# Side-chain edits at the interface of a nanobody and an archaeal PadR regulator

A helical tryptophan, with a tyrosine nearby, marked the site examined on a PadR family transcriptional regulator from a Candidatus Heimdallarchaeota archaeon. All structures and binding effects described here were computed, and none was measured.

Target sequence: MERKHPHRPMSPFRPHMPFGPKLVKELSRLVFLWTISEESEGITGYELQKNYQAKQTTVYRVLKGMEDKELLTSEETIVKGRAQRLYKITDKGNEHLVELREKWTTRIAFLTEITPFGKHPPPIFRRRSRIHDYLNKVETKEEMLEFLDEYKNHINRRKTQLESRIKHYEENLVKLDEISKKVSEKETFDQEDKEQLVQEYFK

Starting nanobody: EVQLVESGGGLVQTGGSLRLSCTASGSLLAFILLGWYRQVPGTQYELVAGITLFGETRYEDSVKGRFTISRDNAKNTLYLQMNSLKPEDTGMYYCAGINVLNGGASWGQGTQVTVSS

Residues were numbered sequentially along each chain, without an antibody numbering scheme. Every edit was made in the nanobody, and each design was compared with the reference, the best design up to that point.

## 1. p.Ala30Lys and p.Phe54Asp

Together, p.Ala30Lys in CDR1 and p.Phe54Asp in CDR2 were predicted to diminish binding greatly. In the reference, Ala30 lay against target Tyr52, and Phe54 against target Leu30, Trp34, Arg101 and Thr105. The variant could not be placed reliably. Either charge may have been ill suited to these largely nonpolar contacts.

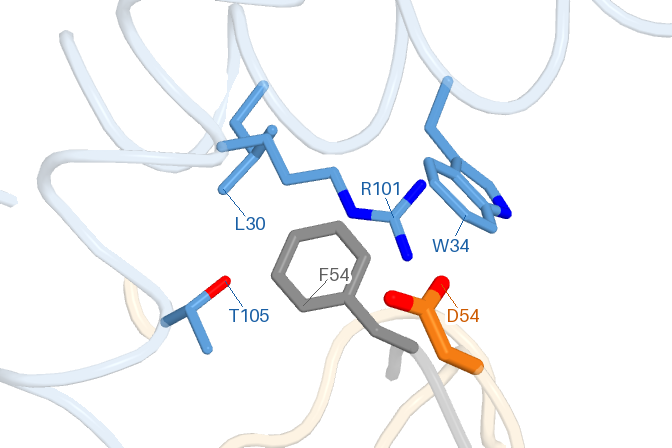
The p.Phe54Asp edit overlaid on the reference pose near target Leu30, Trp34, Arg101 and Thr105, with the old side chain gray, the new one orange and target residues blue. Here and below, any dashes link polar atoms that lie close in one sampled model; the discussion ignores those that don't recur across predictions.

## 2. p.Ile32Arg and p.Phe54Leu

Computed binding went down sharply with p.Ile32Arg in CDR1 and p.Phe54Leu. Ile32 had packed against target Phe19, an unpromising partner for a charge, while leucine removed the ring at position 54. No dependable pose emerged, and the two effects could not be separated.

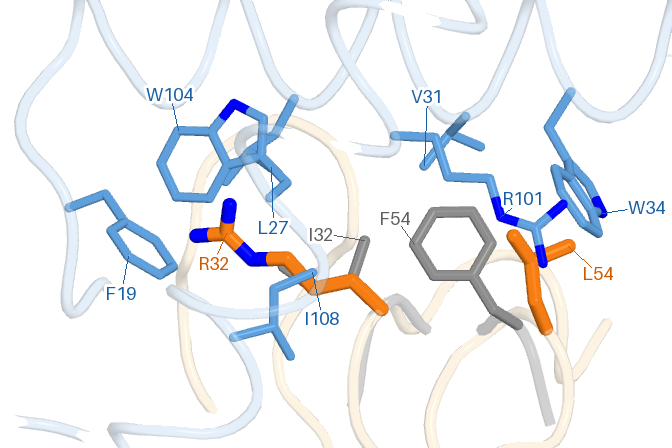
Both p.Ile32Arg and p.Phe54Leu on the reference pose, with target Phe19, Trp34 and Ile108 among the residues drawn.

## 3. p.Ile98Val

Shortening a CDR3 side chain through p.Ile98Val left predicted binding essentially unchanged. Valine kept the contact with target Pro18, suggesting that the extra carbon was dispensable. The pose shifted, adding a hydrogen bond from nanobody Tyr37 to the target Gly118 backbone but separating nanobody Arg58 from target Ala109. The reference was kept.

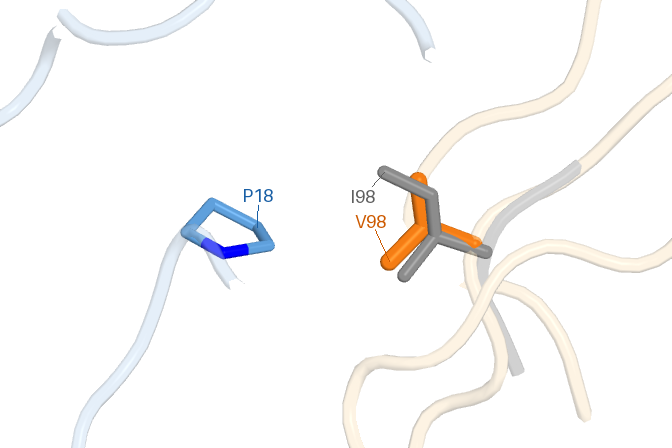
The p.Ile98Val edit beside target Pro18.

## 4. p.Leu53Tyr

The CDR2 edit p.Leu53Tyr gave a poorer predicted binder. Leucine had rested on target Trp34, and tyrosine reached Val31 as well, yet the nanobody moved and its Arg58 left target Ala109. The larger, more polar ring may have fitted less comfortably despite its added contact.

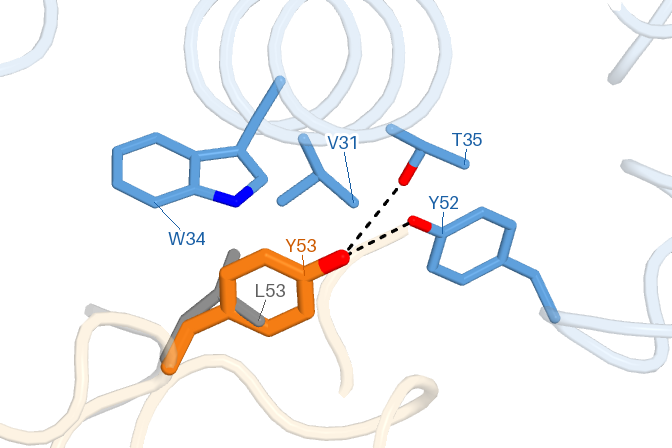
The p.Leu53Tyr edit among target Val31, Trp34, Thr35 and Tyr52.

## 5. p.Ile32Met

On its own, p.Ile32Met was computed to be strongly unfavorable. Isoleucine had touched target Phe19, whereas the methionine variant had no trustworthy pose. Since both residues are hydrophobic, the compact, branched shape of isoleucine probably mattered.

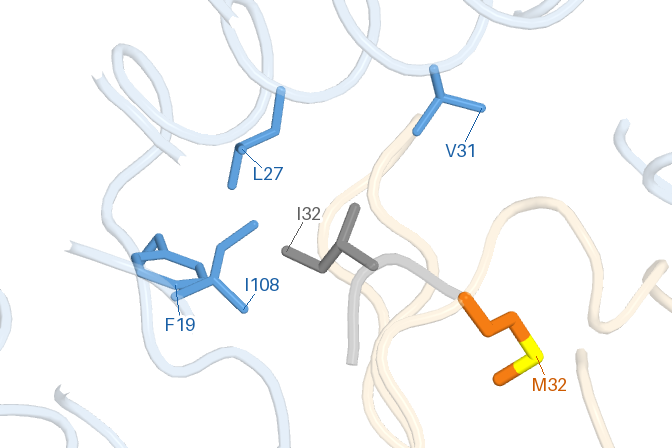
The p.Ile32Met edit on the reference pose, near target Phe19, Leu27, Val31 and Ile108.

## 6. p.Asn102Glu

Predicted binding held roughly steady after p.Asn102Glu in CDR3. Asparagine had hydrogen-bonded to the backbone of target Tyr52 and Gln53. In a shifted pose, glutamate lay against target Ala54 and bonded to the Lys55 backbone. One polar attachment apparently replaced another, and the edit was not retained.

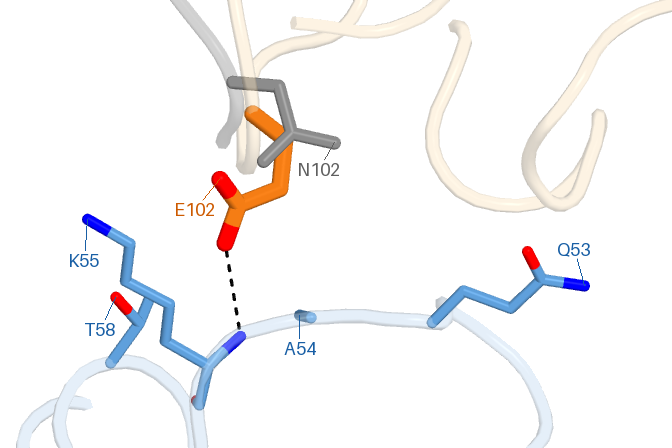
The p.Asn102Glu edit with target Gln53, Ala54, Lys55 and Thr58.

## 7. p.Phe54Glu

With p.Phe54Glu alone, predicted binding was reduced. Phenylalanine had lain among target Leu30, Trp34, Arg101 and Thr105, and the glutamate variant could not be positioned with confidence. Despite the nearby arginine, this pocket seemed to prefer nonpolar surface to a carboxylate.

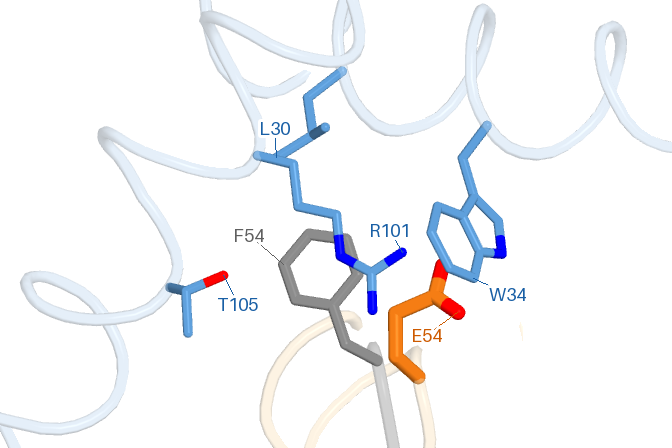
The p.Phe54Glu edit on the reference pose, facing target Leu30, Trp34, Arg101 and Thr105.

## 8. p.Phe54Val and p.Leu101Phe

Combining p.Phe54Val with the CDR3 edit p.Leu101Phe made little difference to computed binding. Valine lost target Leu30 and Trp34, kept Arg101 and Thr105, and gained Ile108. Phenylalanine preserved the contacts of Leu101 with target Ser28, Phe32 and Tyr52, adding Val31 and Ala54. Nanobody Leu29 also met target Trp34 and Tyr52 as the pose moved. Gains may have offset losses, and neither edit was kept.

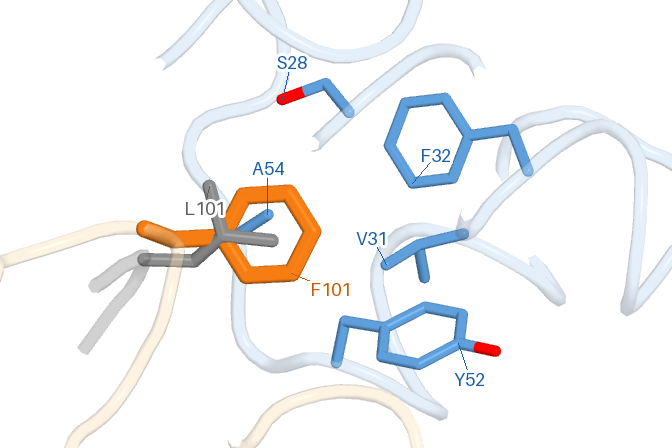
The p.Leu101Phe edit amid target Ser28, Val31, Phe32, Tyr52 and Ala54.

## 9. p.Ser27Leu

In CDR1, p.Ser27Leu was computed to be about neutral. Leucine maintained the packing and backbone hydrogen bond with target Asn51 and also touched Tyr52, while other contacts were exchanged in a shifted pose. A bond between backbones needs no particular side chain, which may explain the tolerance. Serine stayed in the reference.

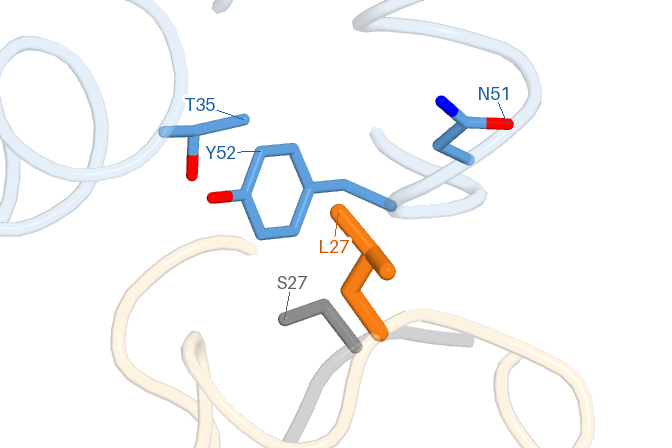
The p.Ser27Leu edit near target Thr35, Asn51 and Tyr52.

## 10. p.Arg58Asn

The CDR2 edit p.Arg58Asn was predicted to boost binding. Arginine had packed on target Ala109, whereas asparagine only grazed Thr112 and Arg130. The pose adjusted, bringing nanobody Leu29 onto target Trp34 and nanobody Glu56 into a salt bridge with target Arg130. Removing a long cation near that arginine may have allowed better seating. This design became the reference.

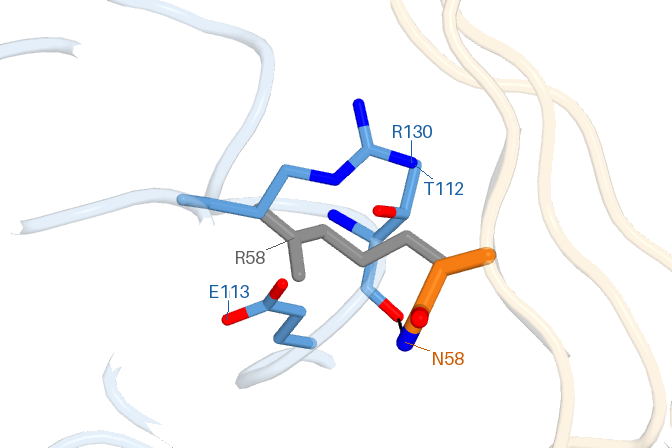
The p.Arg58Asn edit with target Thr112, Glu113 and Arg130.

## 11. p.Leu33Ile and p.Gly103Met

Computed binding went up when p.Leu33Ile in CDR1 accompanied p.Gly103Met in CDR3. Leu33 had contacted target Thr112, and isoleucine added Leu111. Glycine had merely brushed target Met17, but methionine packed against Phe19 and Val24. In the shifted pose, nanobody Ile32 left target Phe19 and the Glu56 salt bridge disappeared. Added hydrophobic packing plausibly outweighed these losses, although neither edit could be credited alone. Both were carried forward.

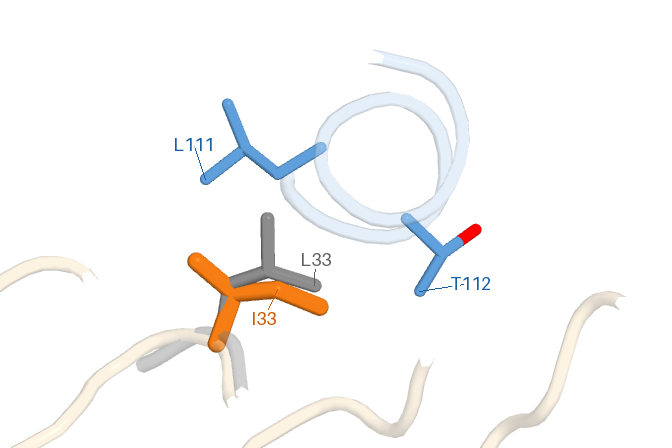
The p.Leu33Ile edit against target Leu111 and Thr112.

## 12. p.Ile33Val and p.Glu56Ile

Pairing p.Ile33Val with p.Glu56Ile in CDR2 produced a better predicted binder. Valine retained target Leu111 and Thr112. Glutamate, now without its salt bridge, had only skimmed the helix, while isoleucine settled on target Thr105 and Ala109, whose methyl groups suit a nonpolar partner. In the framework, Tyr45 gained a hydrogen bond to the target Pro122 backbone, and Trp107 met target Pro116. Both edits entered the reference, their separate contributions unresolved.

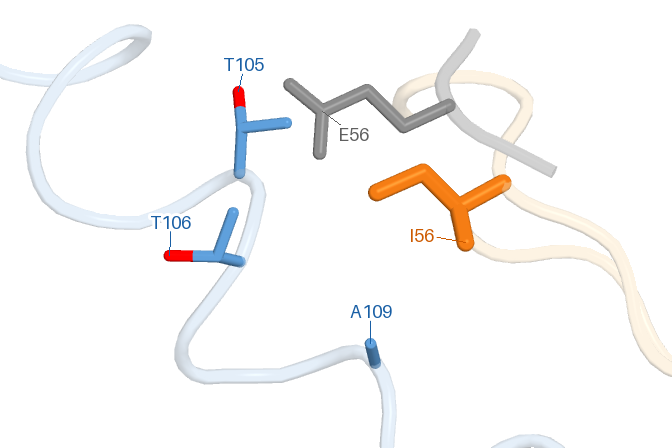
The p.Glu56Ile edit beside target Thr105, Thr106 and Ala109.

## 13. p.Leu101Arg

Predicted binding was markedly reduced by p.Leu101Arg. Leucine had nestled against target Ser28, Phe32 and Tyr52, but arginine packed only on Ala54, and nanobody Tyr45 lost its bond to target Pro122. The charged side chain probably could not replace leucine in this aromatic recess.

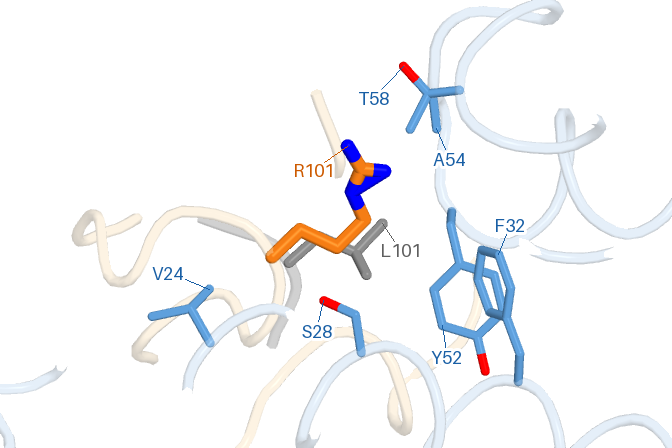
The p.Leu101Arg edit with target Ser28, Phe32, Tyr52 and Ala54 among its surroundings.

## 14. p.Gly97Ser and p.Leu101Ile

The CDR3 edits p.Gly97Ser and p.Leu101Ile were jointly computed to be highly unfavorable. Serine, like glycine, scarcely touched target Pro116. Isoleucine kept target Ser28 and Phe32 but missed Tyr52, as did nanobody Val2, and the bond from nanobody Tyr45 was lost. Branching near the backbone may have limited the reach of residue 101, though serine could also have disturbed the loop.

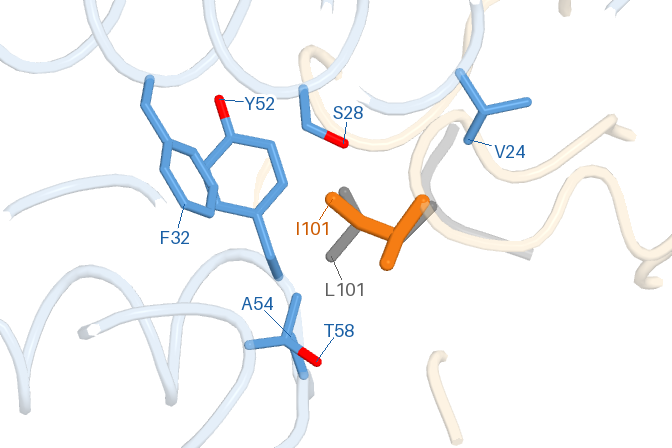
The p.Leu101Ile edit near target Ser28, Phe32 and Tyr52.

## 15. p.Ile32Tyr

Introducing p.Ile32Tyr drove computed binding far down. In the reference, Ile32 now sat among target Leu27, Ile108 and Leu111, and the tyrosine variant yielded no reliable pose. As with arginine and methionine, a longer side chain seemed unable to stand in for isoleucine.

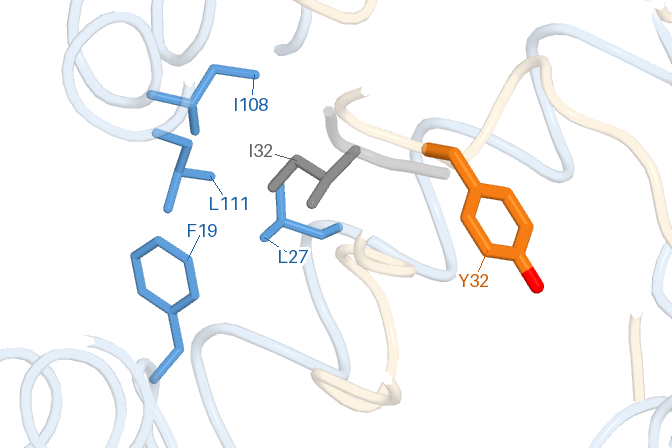
The p.Ile32Tyr edit on the reference pose, with target Phe19, Leu27, Ile108 and Leu111.

## 16. p.Leu53Lys

The edit p.Leu53Lys was predicted to diminish binding severely. Lysine still touched target Trp34, but the pose shifted. Nanobody Leu29 left that tryptophan, nanobody Ile32 left target Leu111, and nanobody Tyr37 lost a hydrogen bond to the target Ile114 backbone. Together with the tyrosine result, this suggested a preference for a compact, wholly nonpolar residue.

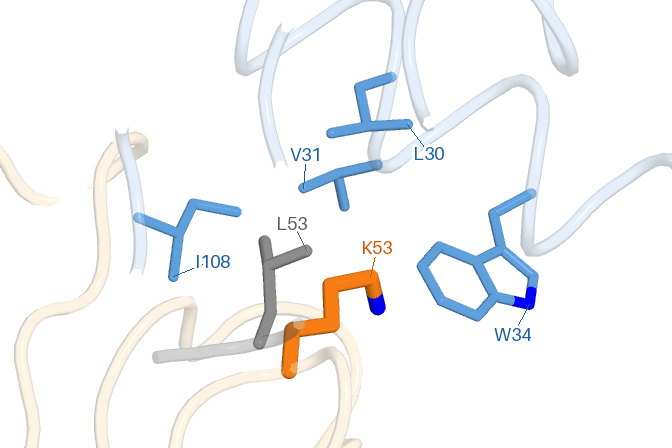
The p.Leu53Lys edit among target Leu30, Val31, Trp34 and Ile108.

## The resulting nanobody and the preferences of the site

Design 12 was the best overall, carrying p.Leu33Val, p.Glu56Ile, p.Arg58Asn and p.Gly103Met relative to the start. It was a far better predicted binder than the starting nanobody, and its interface was modelled with confidence.

Final nanobody: EVQLVESGGGLVQTGGSLRLSCTASGSLLAFIVLGWYRQVPGTQYELVAGITLFGITNYEDSVKGRFTISRDNAKNTLYLQMNSLKPEDTGMYYCAGINVLNMGASWGQGTQVTVSS

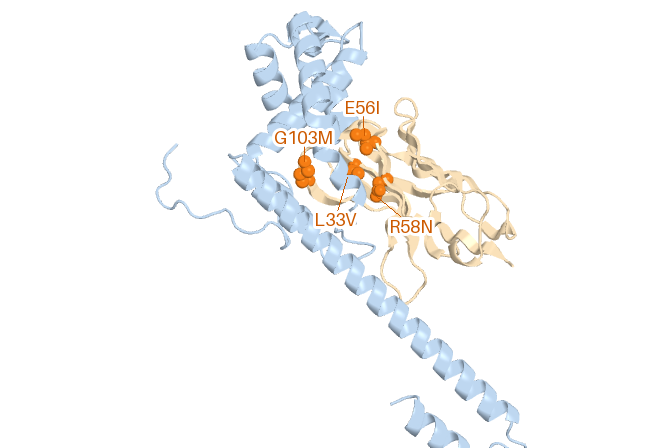
The final complex, with the target pale blue, the nanobody pale orange and side chains differing from the start as orange spheres.

The predictions favored a hydrophobic core of well-matched shapes. Nanobody Ile32 fitted among target Leu27, Ile108 and Leu111, nanobody Leu53 and Phe54 lay on target Trp34, and nanobody Leu101 met target Phe32 and Tyr52. Valine at 54 and phenylalanine at 101 were tolerated together, but were never tested apart.

Around this core, the favored nanobody had small branched residues at 33 and 56 against the target helix spanning Thr105 to Thr112, and methionine at 103 against target Pro18, Phe19 and Val24. A short, neutral asparagine at 58 ultimately hydrogen-bonded to the target Thr112 backbone, while framework Tyr37, Tyr45 and Trp107 held the target loop from Ile114 to Pro122. Nanobody positions 27, 98 and 102 each accepted the alternative tried.

The predictions argued against charged residues at nanobody positions 53, 54 and 101, tyrosine at 53, and longer side chains at 32, even hydrophobic ones.